# Supplementary Note: Mutational Analysis of a Nanobody Modelled Against a PilT Domain Protein

The target was a PilT domain protein from Nitrospirota; the sequence used may represent one domain of it. The binder was a nanobody of 117 residues. Residues were numbered sequentially along each chain shown, not by an antibody numbering scheme.

Target sequence: MLFVFVDTSALVAFFDKSDNHHLEAIAKMKVIKQQKIKLLMSDYIFDETVTMVLAKVGHKIAVEVGESILNQHIIKIVSLSDAIKRRAWEYFKRHNDKIYSFTDCTSFVLMEEKGISYYFSFDDDFKRAGFIDIYRRYL

Starting design: EVQLVESGGGLVQTGGSLRLSCTASGSMSIFDAMGWYRQVPGTQYELVAGITDIGRIVYEDSVKGRFTISRDNAKNTLYLQMNSLKPEDTGMYYCAGLIILRISWSWGQGTQVTVSS

Backbone model:
């Protein structure tokens, strides 16, 4: 079973009709579903996604997006363990030469722990951290 | 529940034109986005053209300037006008409609497009 990590930028692009990457996100999600690829995200990504939709679009849409993510089977939501959070904090401290958010660092550490090499994101940080865009694998 | 049915495929020579149609059995307004996808057997589906319910349109790079997606709400039909066809456009063409909040696509059965040299 192949897991692909999905981040906030991809989720927001998929759900927000006005996002510059909206139609590209739809196309990529279509292929992911057809290939029976499982998506994985953390509870920190869920928080960031809903919070960003709230700020960018509005409360009604943020609730609908949150309900959609919680009531589907394509994306597995993983609660970050204390161990992962501690490792992510050490990663964050160590990479003072890069502009990674703490949420990014939790994503990178989770991907390493799960042996996940591929991501679905429109943010360059995953590439910079050494992960592989799913587009290169399946598109 | 909404059924999608494609038509308008066929055999055409290089440089020719075809117009694909996709008719919905119910209202297309339930779809947040619709699009045309194509596949050569044994390969991945690729998005050819997409249109949202707010009118945003995207084309795959190799078809830009040659293909035009449009929808006619009165006829409940999505179109793909394909001009200047090339052999590499050969494939099975599918109409799809997306309900974003359900992360759910409806598909047609497909219509074959074959472009001869």
């Amino acid at each position: 079973m192949l897991f692909v990590f999905v981040d906030t930028s991809a989720l927001v692009a998929f759900f927000d009709k006005s996002d510059n990457h909206h139609l590209e996100a739809i196309a990529k999600m279509k292929v992911i579903k057809q290939q029976k690829i499982k998506l994985l995200m953390s509870d920190y990504i869920f928080d960031e996604t809903v919070t960003m939709v709230l700020a960018k679009v509005g409360h009604k849409i943020a609730v609908e997006v949150g309900e959609s993510i919680l009531n589907q089977h394509i994306i597995k939501i993983v609660s970050l363990s204390d161990a992962i959070k501690r490792r992510a904090w050490e990663y964050f401290k160590r990479h003072n030469d890069k502009i990674y958010s703490f949420t990014d660092c939790t994503s990178f550490v989770l991907m390493e722990e799960k042996g996940i090499s591929y991501y679905f994101s429109f943010d360059d940080d995953f590439k910079r951290a050494g992960f592989i865009d799913i587009y290169r694998r399946y598109l | 529940e909404v059924q999608l049915v494609e038509s308008g495929g066929g055999l055409v020579q290089t440089g020719g034109s075809l117009r694909l149609s996709c008719t919905a059995s119910g209202s297309m307004s339930i779809f947040d986005a619709m699009g045309w996808y194509r596949q050569v057997p044994g390969t991945q589906y690729e998005l050819v053209a997409g249109i949202t319910d707010i009118g945003r349109i995207v084309y795959e790079d190799s078809v830009k300037g040659r293909f035009t997606i449009s929808r006619d709400n009165a006829k409940n039909t999505l179109y793909l006008q394909m001009n200047s066809l090339k052999p590499e456009d050969t494939g099975m063409y599918y109409c799809a409609g997306l309900i974003i909040l359900r992360i759910s696509w409806s598909w047609g059965q497909g219509t074959q497009v074959t472009v001869s040299s």

Structures and binding effects alike were computed with a structure prediction model, and none was measured.

In the starting model, the nanobody covered a largely helical face of the target. CDR3 supplied most of the nonpolar contact: Leu98, Ile100, Leu101, Ile103 and Trp105 lay against a greasy patch that included the target's Phe14, Phe15, Ile26 and Ile74. The backbones of Leu101 and Ile103 also hydrogen-bonded to the target's Ser68 and Lys33, respectively. At one edge, binder Asp32 (CDR1) and Asp53 (CDR2) formed salt bridges with the target's Lys17, while the side chain of Arg56 (CDR2) hydrogen-bonded to the backbone of Lys17, Ser18 and Asp19. Thr52 and Val58 touched the target's Leu23, and framework residues Tyr37, Leu47 and Trp107 completed the contact around Ala27, Lys30 and Gln34.

Each variant below was built from the running best at that point and compared with it.

## 1. Leu101→Phe

Assessed computationally, Leu101→Phe performed like the running best, so the starting design was retained. Position 101 sits in CDR3, where leucine touched the target's Phe15 and Glu64. Phenylalanine kept both contacts, added Ile61 and Val65, and preserved the backbone hydrogen bond to Ser68. Both side chains are nonpolar, which probably suited this surface equally; the extra contacts brought no predicted gain.

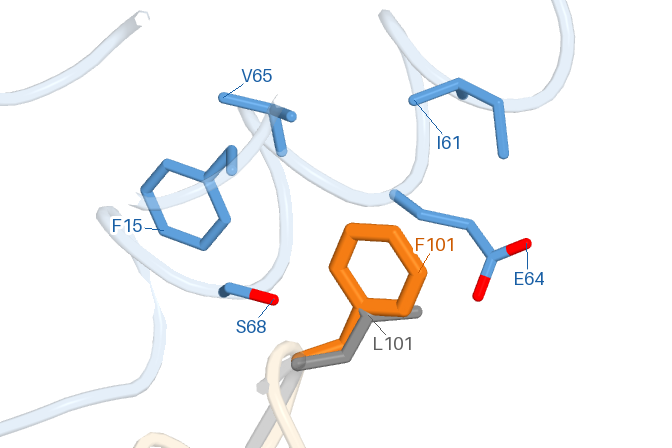
Close-up of Leu101→Phe with target residues Phe15, Ile61, Glu64, Val65 and Ser68; the old side chain is gray, the new one orange and the target's residues blue. In every panel, a dashed line is a polar contact in that particular model; only those that persist from model to model count as bonds in the text.

## 2. Ile103→Trp

Per the model, binding after Ile103→Trp, relative to the running best, moved upward, and the mutation was carried forward. Ile103, in CDR3, had touched the target's Phe14, Phe15, Gln72 and Ile74. Tryptophan kept these neighbors and reached Met29 and Ile75 as well. The backbone hydrogen bond to Lys33 persisted, and a new hydrogen bond formed with Ser68. Elsewhere, binder Arg56 lost its hydrogen bond to the backbone of Lys17. A large aromatic side chain able to hydrogen-bond probably matched this mostly nonpolar patch better than isoleucine did.

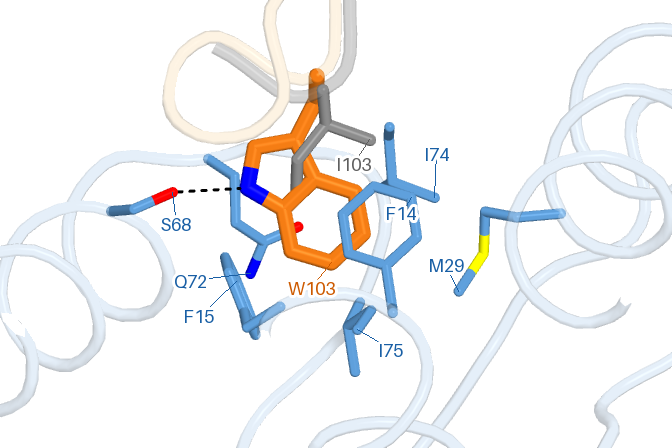
Close-up of Ile103→Trp with target residues Phe14, Phe15, Met29, Ser68, Gln72, Ile74 and Ile75.

## 3. Trp103→Tyr

Variant Trp103→Tyr behaved as a compromised binder in the prediction, and Trp103 was kept. Tyrosine still met the target's Phe14, Phe15, Gln72 and Ile74, and it hydrogen-bonded to both the side chain and the backbone of Ser68. The binder's backbone hydrogen bond to Lys33 also survived. Contact with Met29 and Ile75 was lost. Since the polar links remained, the smaller aromatic surface of tyrosine was the likelier weakness.

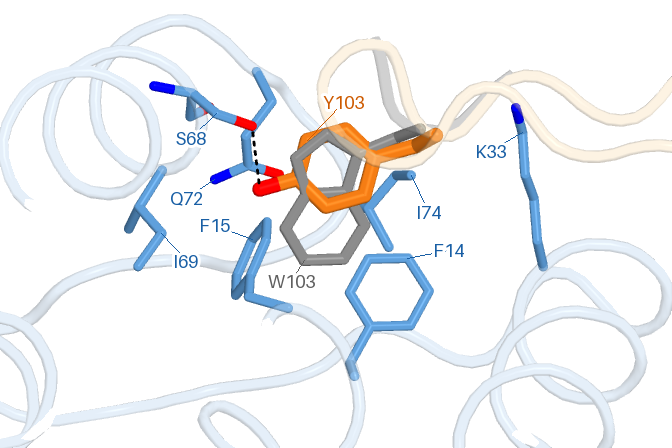
Close-up of Trp103→Tyr with target residues Phe14, Phe15, Lys33, Ser68, Ile69, Gln72 and Ile74.

## 4. Thr52→Val/Ile54→Leu/Arg56→Asn

The Thr52→Val/Ile54→Leu/Arg56→Asn variant was predicted to bind the target far less tightly than the running best, which stayed unchanged. All three positions belong to CDR2. Val52 retained the contact with the target's Leu23 and added His22. Leu54 lost the steady contact that Ile54 had made with Lys17. Asn56 hydrogen-bonded to the backbone of Lys17, whereas Arg56 had bonded to the backbone of Ser18 and Asp19. These modest exchanges did not explain so large a drop, and the three mutations could not be separated.

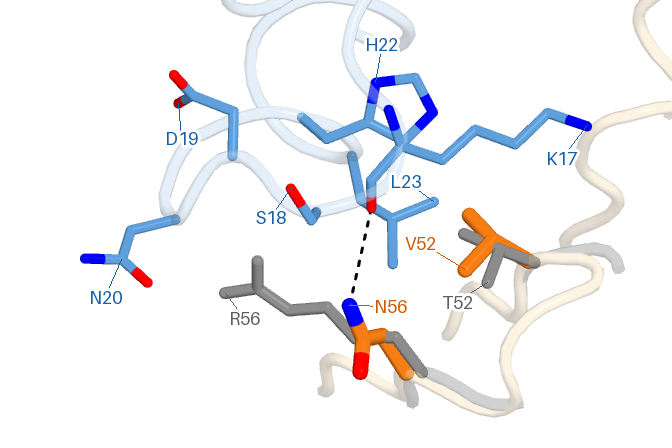
Close-up of Arg56→Asn and Thr52→Val with target residues Lys17, Ser18, Asp19, Asn20, His22 and Leu23.

## 5. Ile54→Asn

Assessed in the same way, Ile54→Asn was predicted to perform like the running best, and Ile54 was retained. This CDR2 side chain had rested on the target's Lys17; asparagine made only marginal contact there. Binder Asp53 and Ile100 also lost their packing against Lys17. The absence of a predicted penalty suggested that nonpolar contact with this lysine, a charged residue, contributed little.

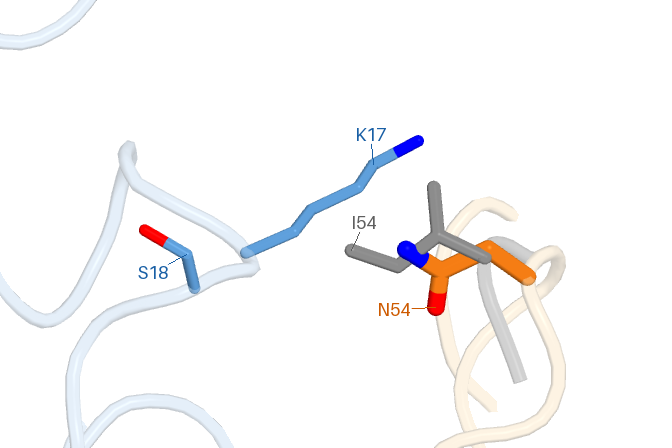
Close-up of Ile54→Asn with target residues Lys17 and Ser18.

## 6. Leu101→Gly

Per the model, binding after Leu101→Gly, relative to the running best, moved sharply downward, and Leu101 remained. Leucine had touched the target's Phe15, Glu64 and Ser68. Glycine kept only the backbone hydrogen bond to Ser68, and the Arg56 side chain lost its bond to the backbone of Asp19. Having no side chain, glycine could not fill the space beside Phe15, which probably accounted for much of the loss. The backbone hydrogen bond was evidently not enough by itself.

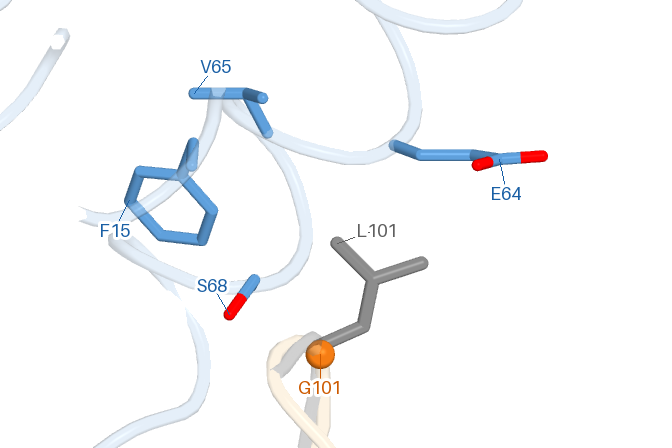
Close-up of Leu101→Gly with target residues Phe15, Glu64, Val65 and Ser68.

## 7. Arg56→Met/Leu98→Asp/Ile100→Val

Variant Arg56→Met/Leu98→Asp/Ile100→Val behaved as an improved binder in the prediction, and all three mutations were carried forward. In CDR2, Met56 touched the target's Ser18 but gave up arginine's hydrogen bonds to the backbone of Ser18 and Asp19. In CDR3, Asp98 lost contact with Phe14, kept Ile26 and gained a salt bridge with Lys30. Val100 stayed on Phe14 and Phe15, exchanging Lys17 for Ile26. Nearby, Tyr37 gained a hydrogen bond to Lys30, Gln44 met Gln35, and Trp105 exchanged Ile26 for Ile74. Opposite charges at Asp98 and Lys30 offered a plausible reason for the gain, but this variant alone could not assign credit.

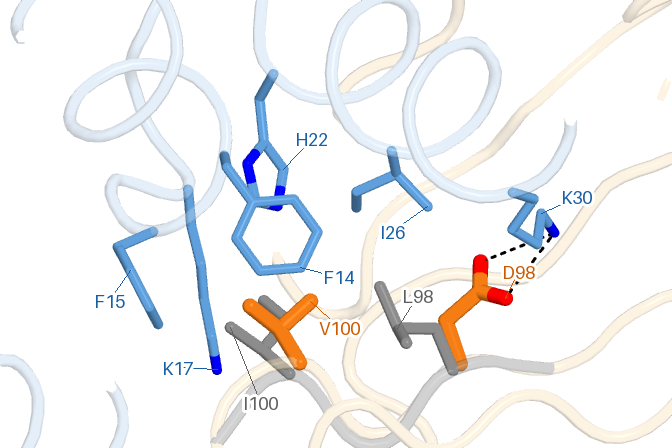
Close-up of Ile100→Val and Leu98→Asp with target residues Phe14, Phe15, Lys17, His22, Ile26 and Lys30.

## 8. Met56→Arg

The Met56→Arg variant was expected to bind the target as well as the running best, so Met56 was kept. Methionine had touched the target's Ser18; arginine instead hydrogen-bonded to the backbone of that residue. One polar link appeared to substitute adequately for one packing contact. Position 56 therefore tolerated both side chains in this background.

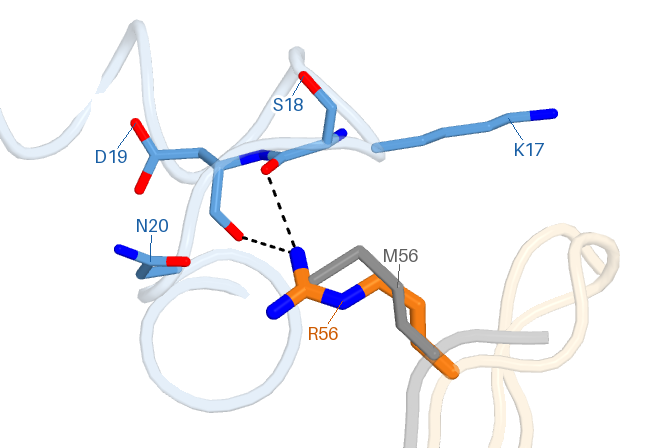
Close-up of Met56→Arg with target residues Lys17, Ser18, Asp19 and Asn20.

## 9. Trp105→Tyr

Assessed by prediction, Trp105→Tyr outperformed the running best and was carried forward. Trp105, in CDR3, had touched the target's Phe14, Met29, Lys30, Lys33 and Ile74; Tyr105 kept only the two lysines. Other binder residues adjusted: Trp103 gained contact with Ile69 and a backbone hydrogen bond to Lys33, and Gln44 reached Leu139. Asp32 lost its packing against Lys17, and Tyr37 lost its hydrogen bond to Lys30. Tyrosine, smaller and more polar than tryptophan, may have suited the lysine-rich surroundings better, although its own contacts decreased.

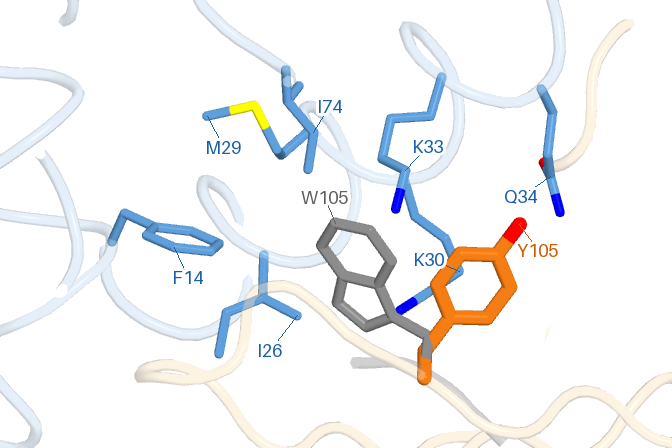
Close-up of Trp105→Tyr with target residues Phe14, Ile26, Met29, Lys30, Lys33, Gln34 and Ile74.

## 10. Ala33→Tyr/Asp98→Leu/Trp103→Phe

Per the model, binding after Ala33→Tyr/Asp98→Leu/Trp103→Phe, relative to the running best, moved far downward, and none of the mutations was kept. In the running best, Ala33 of CDR1 lay at the margin of the target's Leu23 and Ile26, Asp98 paired with Lys30, and Trp103 combined broad nonpolar contact with hydrogen bonds to Ser68. None of the replacements was placed reliably against the target. Their contacts therefore could not explain the loss or show which mutation mattered most.

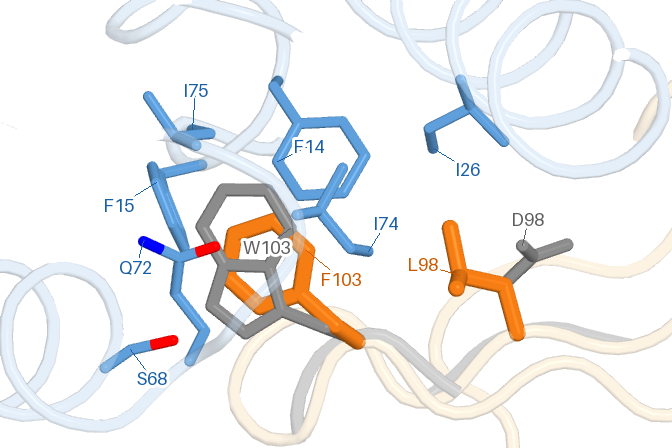
Close-up of Trp103→Phe and Asp98→Leu with target residues Phe14, Phe15, Ile26, Ser68, Gln72, Ile74 and Ile75.

## 11. Trp103→Ile

Variant Trp103→Ile behaved as a severely compromised binder in the prediction, and Trp103 stayed. Isoleucine still touched the target's Phe14, Phe15, Gln72 and Ile74 and kept the backbone hydrogen bond to Lys33. It lost Met29, Ile69 and Ile75, together with both hydrogen bonds that tryptophan's side chain had made to Ser68. Gln44 also exchanged its contacts with Gln35 for Tyr138. Isoleucine is smaller and has no side-chain hydrogen-bonding group, a likely double disadvantage here.

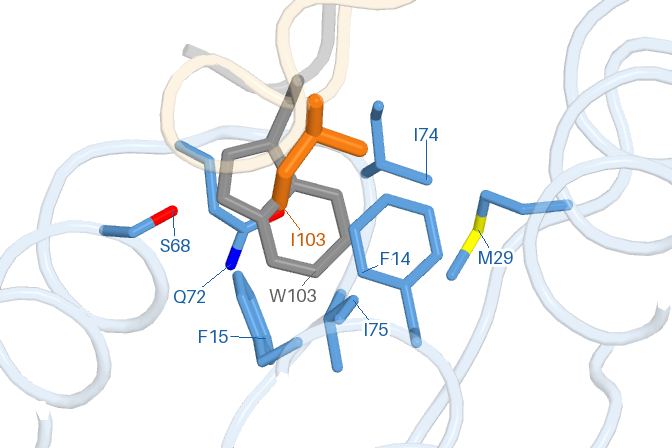
Close-up of Trp103→Ile with target residues Phe14, Phe15, Met29, Ser68, Gln72, Ile74 and Ile75.

## 12. Met56→Arg/Trp103→Ile/Tyr105→Phe

The Met56→Arg/Trp103→Ile/Tyr105→Phe variant was predicted to bind the target less tightly than the running best, which was retained. Arg56 hydrogen-bonded to the backbone of the target's Ser18 and Asp19 and to Asn20. Phe105 kept Lys30 and Lys33 while adding Phe14 and Met29. Ile103, however, lost Phe15, Ile69, Ile75 and the side-chain hydrogen bonds to Ser68. Given the earlier single mutations, Ile103 was the probable liability; the separate effect of Phe105 remained unknown.

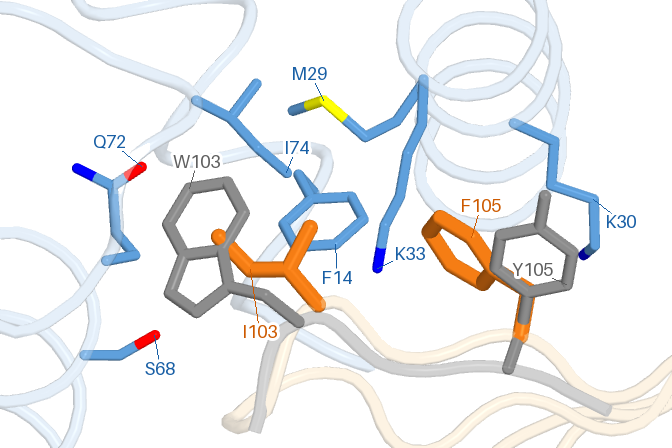
Close-up of Trp103→Ile and Tyr105→Phe with target residues Phe14, Met29, Lys30, Lys33, Ser68, Gln72 and Ile74.

## 13. Ala33→Ile/Ile51→Glu/Met56→Phe

Assessed together, Ala33→Ile/Ile51→Glu/Met56→Phe underperformed the running best by a wide predicted margin and were not adopted. Ile33 gained contact with the target's His22, Leu23 and Ile26. Glu51, in CDR2, remained at the edge of Leu23, as Ile51 had been. Phe56 exchanged methionine's contact with Ser18 for weak contacts with Lys17, Ser18 and Leu23. Placing a charged glutamate near nonpolar Leu23 may have been unfavorable, but the contributions were not isolated.

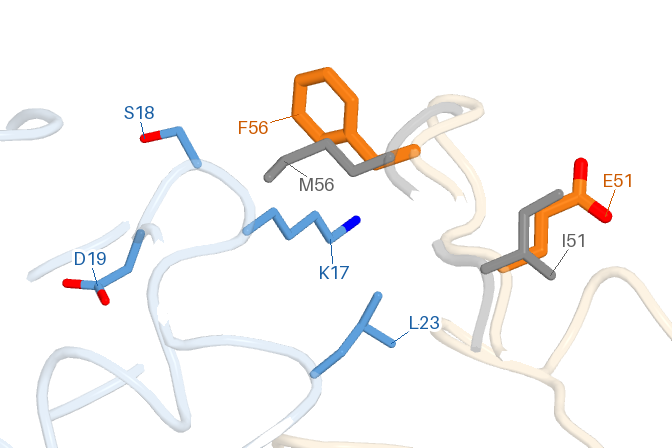
Close-up of Met56→Phe and Ile51→Glu with target residues Lys17, Ser18, Asp19 and Leu23.

## 14. Ile57→Val

Per the model, binding after Ile57→Val, relative to the running best, moved neither up nor down, and Ile57 was kept. This CDR2 residue made only slight contact with the target's Leu23, and valine did the same. The two side chains are similar in size and both nonpolar, consistent with the unchanged prediction.

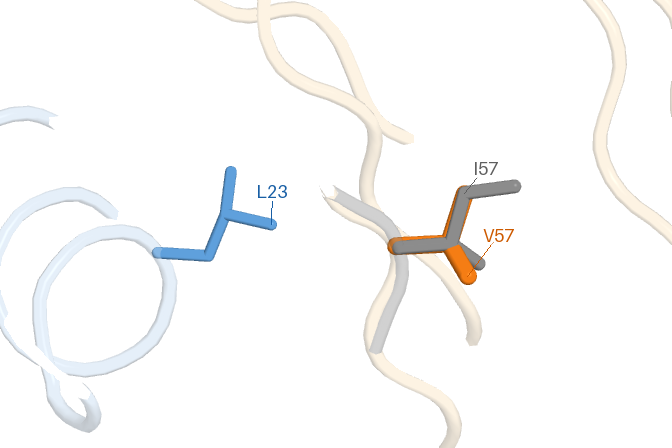
Close-up of Ile57→Val with target residue Leu23.

## 15. Gly50→Trp/Asp98→Trp/Val100→Leu

Variant Gly50→Trp/Asp98→Trp/Val100→Leu behaved as a badly compromised binder in the prediction, leaving the running best in place. Trp50, in CDR2, gained the target's Leu23 and Ile26. Trp98 spread over Phe14, Ile26, Met29, Lys30 and Lys33 but gave up aspartate's salt bridge with Lys30. Leu100 kept Phe14, lost Phe15 and Ile26, and turned to Lys17 and His22. Loss of the charge pair may have contributed, though the three mutations could not be separated. More contact clearly did not ensure a better prediction.

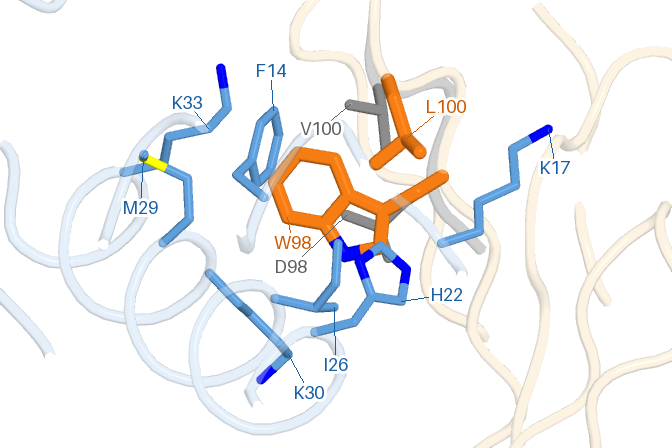
Close-up of Val100→Leu and Asp98→Trp with target residues Phe14, Lys17, His22, Ile26, Met29, Lys30 and Lys33.

## 16. Val100→Ile

The Val100→Ile variant was predicted to bind the target as well as the running best, and Val100 was retained. Both side chains touched the target's Phe14, Phe15 and Ile26. Their shared nonpolar character probably made them interchangeable here. With Met56→Arg also neutral, Asp98 became the likeliest source of the earlier three-mutation gain, though it was never tested alone.

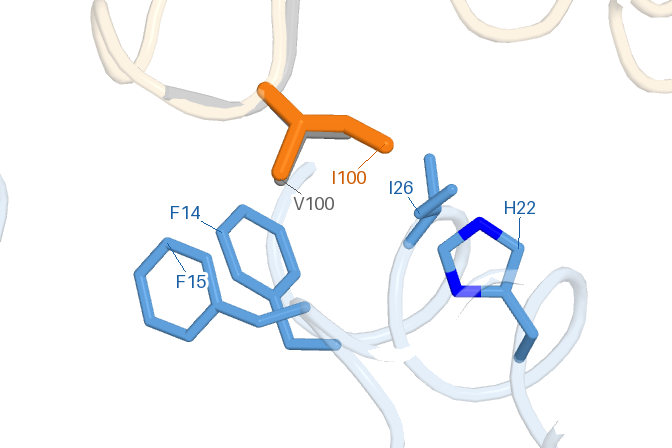
Close-up of Val100→Ile with target residues Phe14, Phe15, His22 and Ile26.

## 17. Ala96→Trp/Val100→Leu/Tyr105→Asp

Assessed as a set, Ala96→Trp/Val100→Leu/Tyr105→Asp underperformed the running best by a large predicted margin and were rejected. All three positions lie in CDR3. Ala96 had skirted the target's Lys30, Val100 had met Phe14, Phe15 and Ile26, and Tyr105 had rested on Lys30 and Lys33. The model gave no dependable placement for any replacement, so the contacts left the cause unresolved.

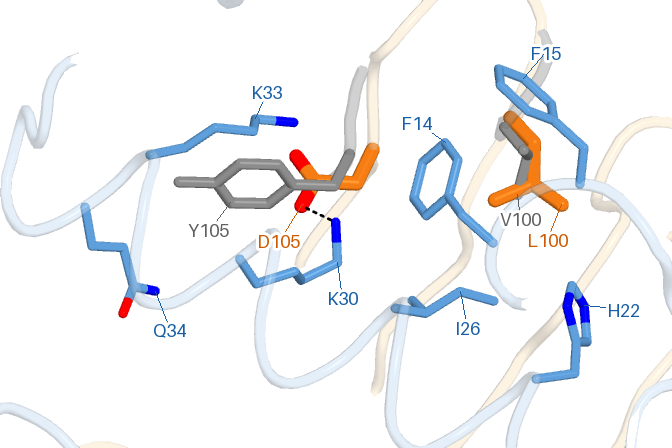
Close-up of Val100→Leu and Tyr105→Asp with target residues Phe14, Phe15, Ile26, Lys30, Lys33 and Gln34, along with His22.

## Final design

The overall best was the design adopted after Trp105→Tyr. It differed from the start by Arg56→Met, Leu98→Asp, Ile100→Val, Ile103→Trp and Trp105→Tyr, and was predicted to bind far better than the starting design.

Final design: EVQLVESGGGLVQTGGSLRLSCTASGSMSIFDAMGWYRQVPGTQYELVAGITDIGMIVYEDSVKGRFTISRDNAKNTLYLQMNSLKPEDTGMYYCAGDIVLRWSYSWGQGTQVTVSS

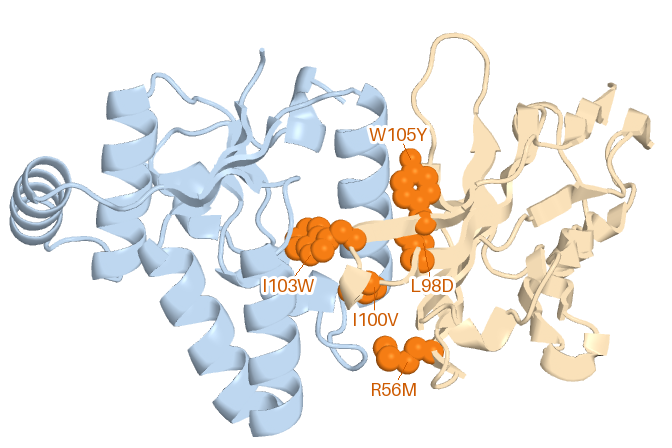
The whole final complex, with the target pale blue, the binder pale orange and the side chains that differ from the start shown as orange spheres.

## What this target favors in a binder

The predictions favored a CDR3-centered interface. Position 103 was the most clearly defined: tryptophan surpassed isoleucine and tyrosine, joining broad contact across the target's Phe14, Phe15, Met29, Ile74 and Ile75 with hydrogen bonds to Ser68. Phenylalanine there was tried only within a failed combination. Position 101 needed a nonpolar side chain beside Phe15; leucine and phenylalanine were equivalent, whereas glycine was strongly disfavored. Valine and isoleucine served equally at position 100, while leucine appeared only in failed combinations.

Near the target's Lys30 and Lys33, the predictions favored tyrosine over tryptophan at position 105. Aspartate at position 98, paired with Lys30, was probably favorable, but that rests on combined mutations. Asp32 and Asp53 faced Lys17 with complementary charge throughout the final model, although neither was mutated.

The CDR2 edge was more permissive: methionine and arginine were equivalent at position 56, isoleucine and asparagine at 54, and isoleucine and valine at 57. The predictions advised against shrinking residue 101 or 103, and against judging a mutation by added contact alone. Bulky or charged replacements at positions 33, 50, 51 and 96 occurred only in failed combinations, so they warrant caution rather than a firm rule.